# Mutating an antibody against a sugar N-acetyltransferase

An arginine in one of the target's loops meets three residues of a single light-chain loop, marking the site where this antibody Fv is modelled to sit. The target is UDP-4-amino-4,6-dideoxy-N-acetyl-beta-L-altrosamine N-acetyltransferase from Sulfuricurvum. Every structure and binding effect here is computed, and none is an experimental measurement.

Target sequence: MRVQLLDFTTLDKEMLTTVLAWRNHSDIRHWMLSDDEISMQNHLQFVESLKNRADKRYFLVQREDAYIGVIDFTDITQNSAEIGIYSNPYMRGVGEALMHALIEYGFSTLGVKMLVATVFTDNERAKHLYEKFDFTETNRTFYKGREMIIMERSK

Starting antibody: VH: EVQLQQSGAEIVRSGASVKLSCAASGFSVSDVEMHWVKQRPEQGLEWIGWIILSSGKTAYAPKFQGKATMTADTSSNTAYLQLSRLTSEDTAVYFCNGAFKFRAFFPFDYWGQGTTLTVSS VL: DVLMTQTPLSLPVSLGDQASISCRSSQSLFSEDGLYELEWYLQKPGQSPKLLIYKDGPSNSGVPDRFSGSGSGTDFTLKISRVEAEDLGVYYCFQYAQPPGTFGGGTKLEIK

Predicted complex (target, then binder):
């Protein structure tokens, strides 16, 4: 089933409020680089900042009448982008649909040659999802005492 | 060896234009954003803007809109900064900066040595 | 534009001292991936700036462990646990959380 990508900068306030609630859900927030809750003010400020830059793109993913999650691309260059993904925490089984949309957009629309994901080593679900889509570990690092793996996929 | 080599010092008359260069070796400029930074004598750093060299896509600080033009030549692996309508306020050292950057992983940071521009009246 | 205010403007030290440099932004530097998008640079006399801390992450390769960054929201600190002669110079904070990019005014670390 095809999905529609809705750019964060085009979302109305109701949609932005929904995305913020997902992002602040404990099951999502725990796996972000900081476990801090995001205020609505900071959320709106972040979305506004996306309008005047080319190195970040954030999308709400819609499948038919359902909003299934968010995909994002950061540190975008001609050859690569770092990726992020989080599901609607009230839905199950949407990770693969999000990954298909992410990979198609990255390789076909952005035209990059490589996608990069950074994953905490204990996030087994995310690690297995990336491995299923041909990402492989290329490096390890630490962030604030937590170990992370850097995973890459070439086009 | 990775390097950013900037063009030599320039002395240019007020009102003229100048084009400064930043040539990369040991990596492709298409892999990075190239940033330009201005530093007036005994003053702090000012961000001018960035360019994605392969596409020519740019962003400028508002202060430098109409003053600075960033371009690139991927065949020579070189970024350029053109400054127009020069005044004494443009007398400064200009740095180019390129980096491979990720959210929590930053493998390398590359800076040119700086180009000194002197604007004479 | 985000105003970046550094304090102090000058920080005289003796070698071996701990030093602390503060940076305050006029807006939050939070990014939705969970990073606080603040960078610290050192410019030694006669040299180009060099990155010390990238976003609120760990020290980069080749940066001594005596450098550490902390902070959140709008208030950030760079600490040097034992100042060495090679640490002398001007420290700048920088943000691109809210384009355009902006630097702090600098903090000169110098010998008493």

Numbering runs sequentially along each chain, without an antibody numbering scheme. Heavy-chain and light-chain residues belong to the antibody. Each round mutates the template, the best design so far.

## Round 1: heavy-chain Phe102 to Leu; light-chain Glu32 to Phe

Q: What happens with these two hydrophobic replacements?

A: They are predicted to impair binding. In CDR-L1, Phe32 gives up glutamate's hydrogen bond to target His43 but reaches a largely hydrophobic pocket including Phe8, Val19, Tyr58 and Tyr86. In CDR-H3, Leu102 loses the ring's packing against target Glu82 and Val116, which may outweigh that gain.

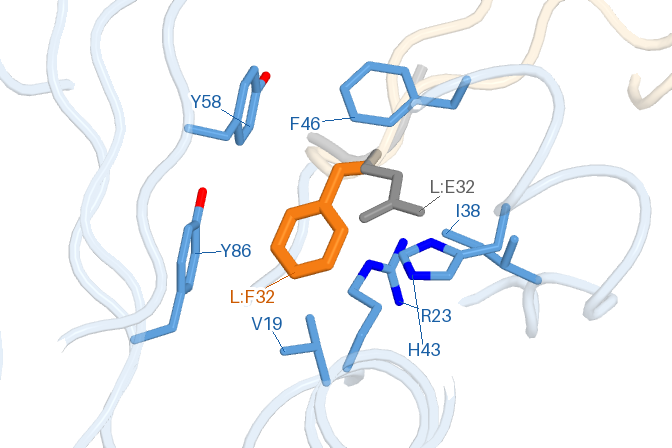
Light-chain Glu32 to Phe near target His43, Phe46 and Tyr58, with the old side chain gray, the new one orange and target residues blue. These views use one predicted model apiece and draw its polar contacts as dashes; the discussion ignores those that don't recur across predictions.

## Round 2: heavy-chain Val32 to Phe; light-chain Phe30 to Asn, Gly34 to Asp, Pro58 to Gly

Q: How does the antibody take these four mutations?

A: They are predicted to impair binding severely, and no reliable pose emerges. In the template, light-chain Phe30 rests on target Ile38, Gly34 grazes Leu33 and Ser34, and the other two contribute little contact. Lost hydrophobic packing or crowding at the glycine are possible causes.

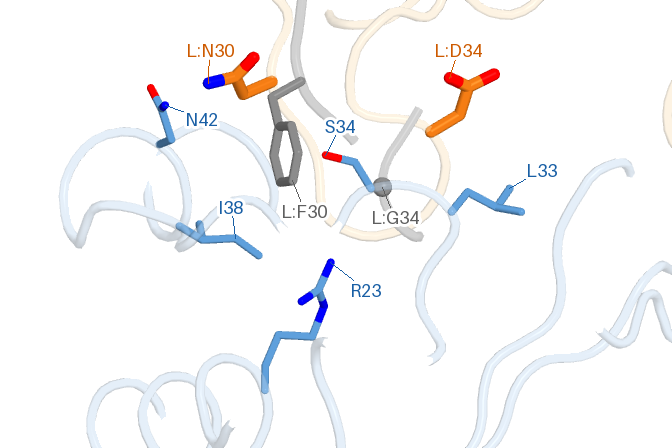
Light-chain Gly34 to Asp and Phe30 to Asn, overlaid on the earlier pose near target Leu33, Ser34 and Ile38.

## Round 3: light-chain Ser28 to Gly, Tyr54 to Arg

Q: What comes of a CDR-L1 glycine and a framework arginine?

A: The pair is predicted to impair binding. Light-chain position 28 loses its backbone hydrogen bond to target Gln45, perhaps because glycine loosens the loop. Arg54 lacks even the tyrosine's glancing contact with target Asp75.

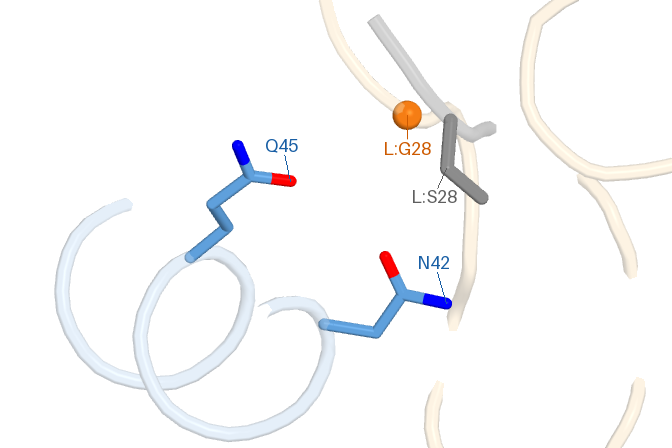
Light-chain Ser28 to Gly beside target Asn42 and Gln45.

## Round 4: heavy-chain Phe102 to Lys, Arg103 to Lys; light-chain Gln27 to Asn, Glu32 to Tyr

Q: How do two CDR-H3 lysines fare alongside these CDR-L1 mutations?

A: This set is predicted to impair binding greatly. Heavy-chain Arg103 forms a salt bridge with target Asp72 and hydrogen bonds to Thr74, Glu82 and Ile83. Lysine keeps the charge but pairs with target Glu152 instead, suggesting that arginine's branched tip matters. Lys102 loses the ring's packing. Light-chain Tyr32 keeps the hydrogen bond to target His43, and Asn27 remains marginal.

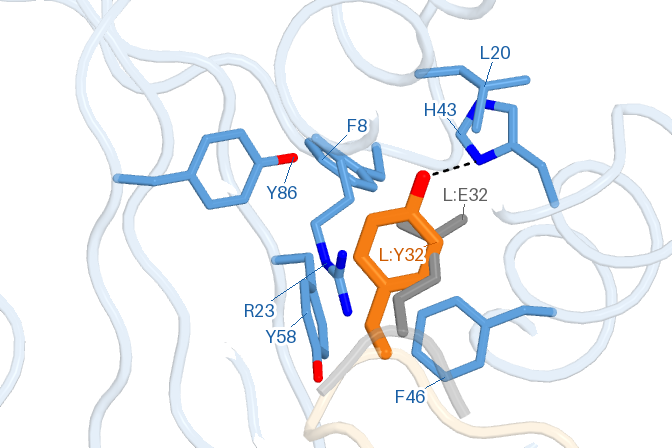
Light-chain Glu32 to Tyr among target Arg23, His43, Phe46 and Tyr58.

## Round 5: heavy-chain Glu33 to Gln, Met34 to Val; light-chain Phe30 to Ile, Glu32 to Phe

Q: What does light-chain Phe32 do in this company?

A: Together these mutations are predicted to improve binding, and all four enter the template. Phe32 fills the pocket as in round 1, now with heavy-chain Phe102 intact. Heavy-chain Gln33 removes a negative charge near target Asp55, plausibly easing repulsion, while Val34 makes no lasting contact. Light-chain Ile30 still rests on target Ile38. The gain comes although heavy-chain Arg103 loses its salt bridge, and no single mutation can claim it.

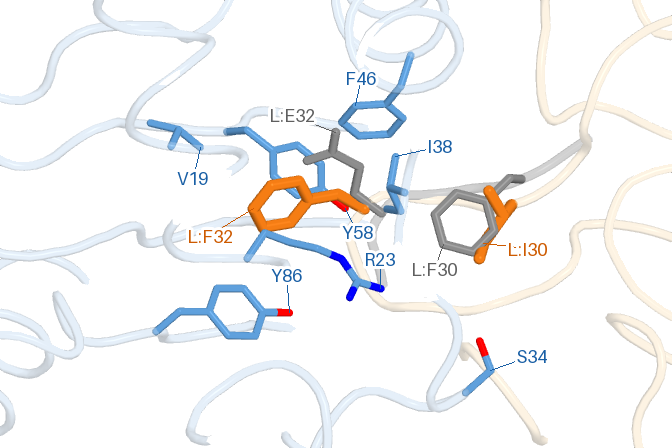
Light-chain Glu32 to Phe and Phe30 to Ile near target Val19, Ile38, Phe46 and Tyr86.

## Round 6: heavy-chain Ser55 to Arg; light-chain Ala97 to Phe

Q: What follows from enlarging side chains in CDR-H2 and CDR-L3?

A: The pair is predicted to improve binding, and both carry forward. Light-chain Phe97 keeps alanine's backbone hydrogen bond to target Arg53 and lays its ring against Gln45, Phe46 and Ser49. The pose shifts, and heavy-chain Arg103 regains target Asp72. Heavy-chain Arg55 has no lasting contact, so the added ring is the likelier contributor.

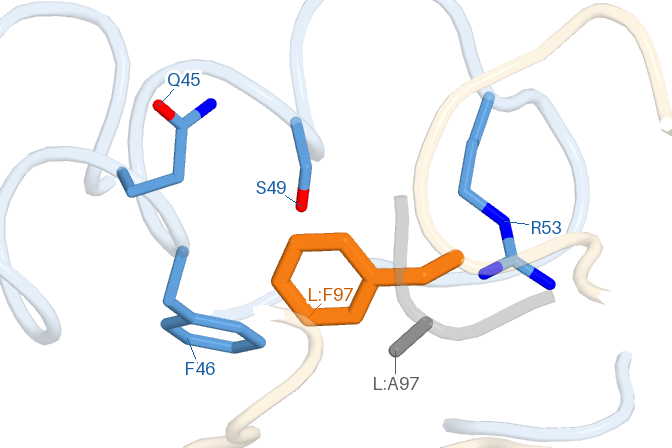
Light-chain Ala97 to Phe beside target Gln45, Phe46, Ser49 and Arg53.

## Round 7: heavy-chain Val32 to Lys, Phe102 to Tyr; light-chain Ser31 to Pro, Phe32 to Gly

Q: How does the new template respond to this set?

A: The mutations are predicted to impair binding sharply. Light-chain Gly32 keeps the backbone hydrogen bond to target Arg23 but leaves the pocket empty, probably the main cost. Pro31 still touches target Phe46. Heavy-chain Tyr102 holds target Val116 but loses Glu82, and Lys32 finds no partner.

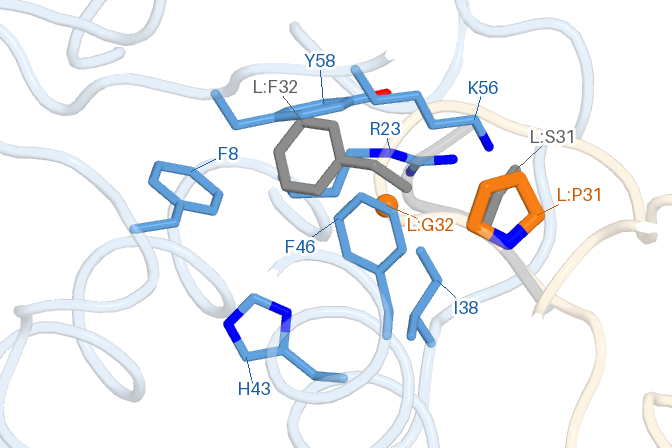
Light-chain Phe32 to Gly and Ser31 to Pro near target Phe8, Arg23, Phe46 and Tyr58.

## Round 8: heavy-chain Arg103 to His, Phe105 to Tyr; light-chain Phe32 to Thr, Phe97 to Asn

Q: What happens with polar residues at these four positions?

A: They are predicted to impair binding heavily. Heavy-chain His103 loses the salt bridges to target Asp72 and Glu82, while Tyr105 trades target Ile150 for Met148. Light-chain Thr32 reaches only part of the pocket, and Asn97 retains just the backbone bond to target Arg53. Several losses probably add up.

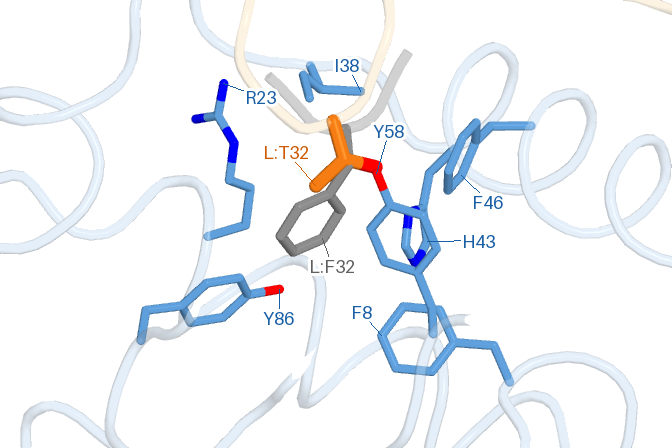
Light-chain Phe32 to Thr among target Arg23, Phe46 and Tyr58.

## Round 9: heavy-chain Ser30 to Pro, Phe102 to Ser; light-chain Ser28 to Pro, Asp56 to Gln

Q: Where do two prolines, a serine and a glutamine lead?

A: The combination is predicted to impair binding. Heavy-chain Pro30 and light-chain Pro28 lose hydrogen bonds to target Gln78 and Asn42, respectively. Neutral light-chain Gln56 cannot keep the salt bridge to target Lys144. Heavy-chain Ser102 gains a hydrogen bond to target Glu82 but abandons Val116, apparently too little compensation.

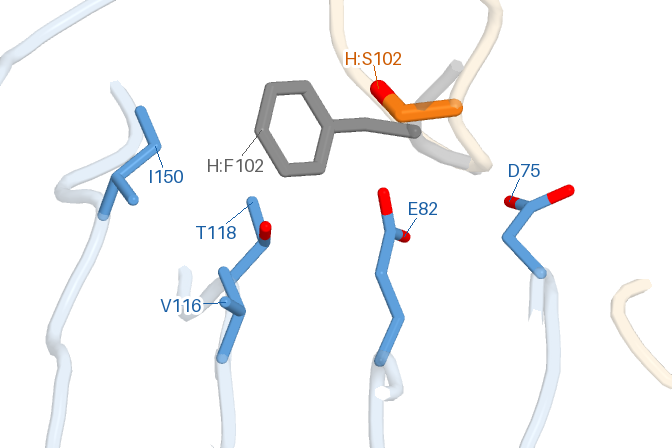
Heavy-chain Phe102 to Ser near target Glu82 and Val116.

## Round 10: heavy-chain Asp31 to Glu, Ser54 to Arg

Q: What do longer side chains do in CDR-H1 and CDR-H2?

A: Predicted binding is essentially unchanged, so the template stays. Glu31 loses aspartate's hydrogen bond to target Asn79, while Arg54 turns a faint touch on target Gln78 into packing. The effects may cancel, or both may be small.

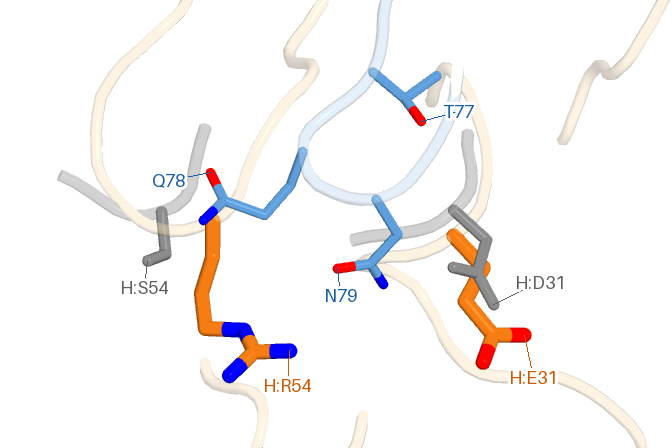
Heavy-chain Ser54 to Arg and Asp31 to Glu beside target Thr77, Gln78 and Asn79.

## Round 11: heavy-chain Asp31 to His, Ala104 to Trp; light-chain Asp33 to Ile, Leu35 to Met

Q: How does a CDR-H3 tryptophan fare with these three partners?

A: The set is predicted to impair binding substantially. Heavy-chain Trp104 gains hydrogen bonds to target Glu82 and Thr118, but neighbouring Arg103 loses Asp72, suggesting that the bulk displaces it. Both Trp104 and light-chain Met35 lose contact with target Tyr143. Heavy-chain His31 drops the hydrogen bond to target Asn79, and light-chain Ile33 the backbone bond to Arg23.

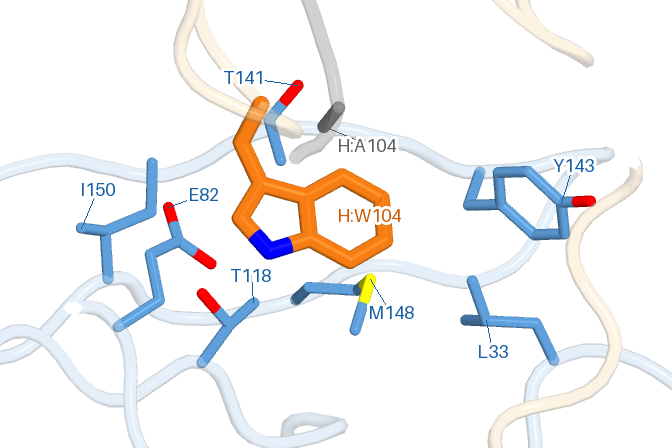
Heavy-chain Ala104 to Trp near target Leu33, Glu82 and Thr118, with the old binder overlaid on the new pose.

## Round 12: heavy-chain Lys101 to Arg; light-chain Phe32 to Glu

Q: What results from restoring the original glutamate beside a conservative CDR-H3 mutation?

A: The two are predicted to impair binding strongly. Light-chain Glu32 recovers its hydrogen bond to target His43, but its packing shrinks to Phe46 alone. Heavy-chain position 101 only grazes the target either way, so putting a charge in place of the pocket's ring is the likelier cause.

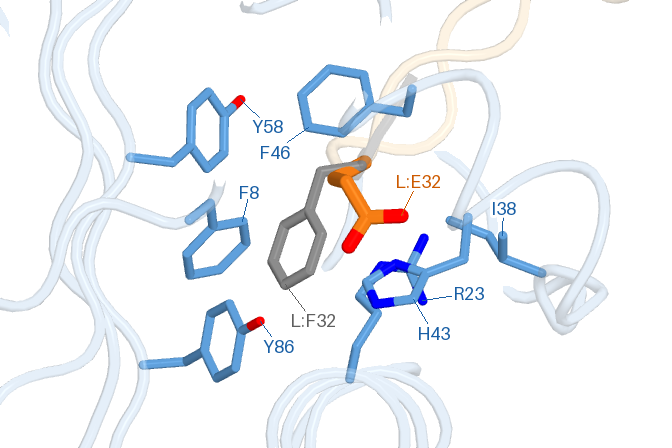
Light-chain Phe32 to Glu among target Arg23, His43, Phe46 and Tyr58.

## Round 13: heavy-chain Trp50 to Phe; light-chain Gln27 to Asp

Q: What is the effect of shortening these two side chains?

A: It is predicted to impair binding. Light-chain Asp27 loses glutamine's packing on target Gln45, while heavy-chain position 50 makes only faint contact before and after. Heavy-chain Arg103 also loses backbone hydrogen bonds with target Glu82 and Ile83, which the local contacts do not explain.

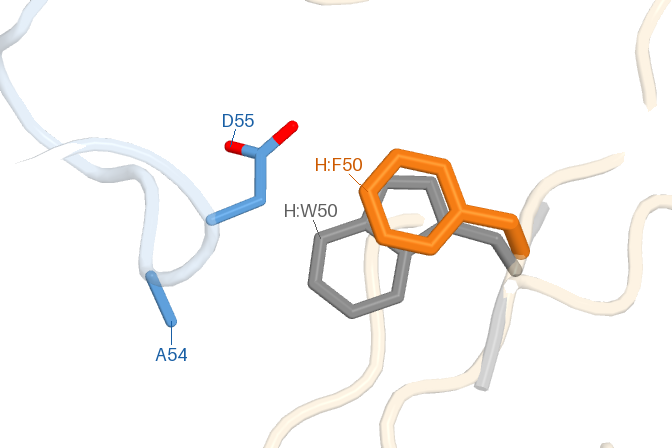
Heavy-chain Trp50 to Phe beside target Ala54 and Asp55.

## Round 14: heavy-chain Arg103 to Gln; light-chain Gly34 to Leu

Q: How do a neutral glutamine and a leucine perform here?

A: They are predicted to impair binding drastically, leaving no dependable pose. Heavy-chain Gln103 cannot form arginine's salt bridges to target Asp72 and Glu82, and light-chain Leu34 may crowd the target loop around Ser34. Either could be responsible.

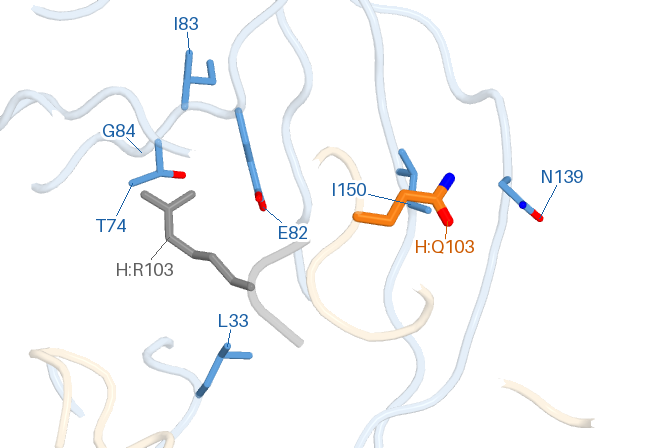
Heavy-chain Arg103 to Gln, overlaid on the earlier pose near target Thr74, Glu82 and Ile83.

## Round 15: light-chain Gly34 to Val, Asp56 to Tyr

Q: What happens with more bulk in CDR-L1 and CDR-L2?

A: These mutations are predicted to impair binding greatly. Tyr56 packs against target Tyr143 but forfeits aspartate's hydrogen bond to it and the salt bridge to Lys144. Val34 makes little contact, while adjacent light-chain Asp33 loses backbone bonds to target Arg23 and Ser34. The loop may need glycine's small size or flexibility.

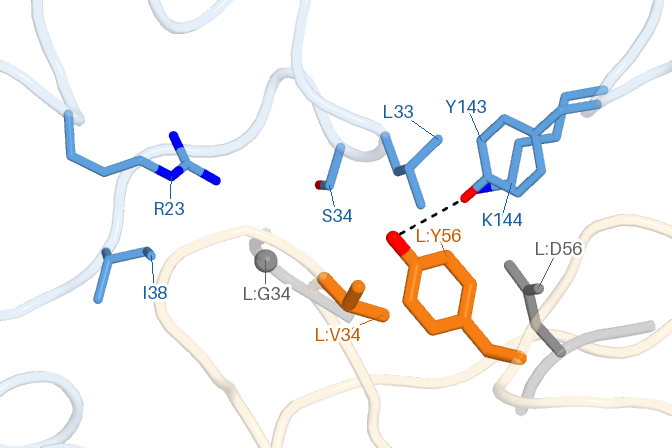
Light-chain Asp56 to Tyr and Gly34 to Val near target Leu33, Ser34, Tyr143 and Lys144.

## The final design

The round 6 design is the best overall, with a confidently modelled interface and better predicted binding than the start. It carries heavy-chain Glu33 to Gln, Met34 to Val and Ser55 to Arg, plus light-chain Phe30 to Ile, Glu32 to Phe and Ala97 to Phe.

Final antibody: VH: EVQLQQSGAEIVRSGASVKLSCAASGFSVSDVQVHWVKQRPEQGLEWIGWIILSRGKTAYAPKFQGKATMTADTSSNTAYLQLSRLTSEDTAVYFCNGAFKFRAFFPFDYWGQGTTLTVSS VL: DVLMTQTPLSLPVSLGDQASISCRSSQSLISFDGLYELEWYLQKPGQSPKLLIYKDGPSNSGVPDRFSGSGSGTDFTLKISRVEAEDLGVYYCFQYFQPPGTFGGGTKLEIK

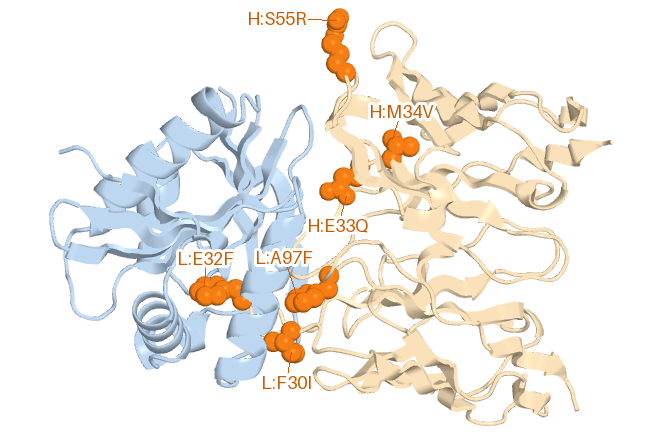
The whole final complex, with the target pale blue, the antibody pale orange and side chains that differ from the start as orange spheres.

## What this target wants

Mutations always come in groups here, so each preference is an inference. On the light chain, the predictions favor phenylalanine at 32 for the pocket around target Phe46 and Tyr58, and another at 97 against the Gln45 to Ser49 helix. They also favor a hydrophobic residue at 30 on target Ile38, glycine at 34, and aspartate at 56 facing target Lys144.

On the heavy chain, they favor arginine at 103 for target Asp72 and Glu82, flanked by phenylalanine at 102 and a small residue at 104. Neutral glutamine suits position 33, where it hydrogen-bonds to target Asp55 in the final model.

The predictions argue against small or charged residues in the pocket, replacing heavy-chain Arg103 even with lysine, and bulk that gains contacts while disturbing a neighbour's.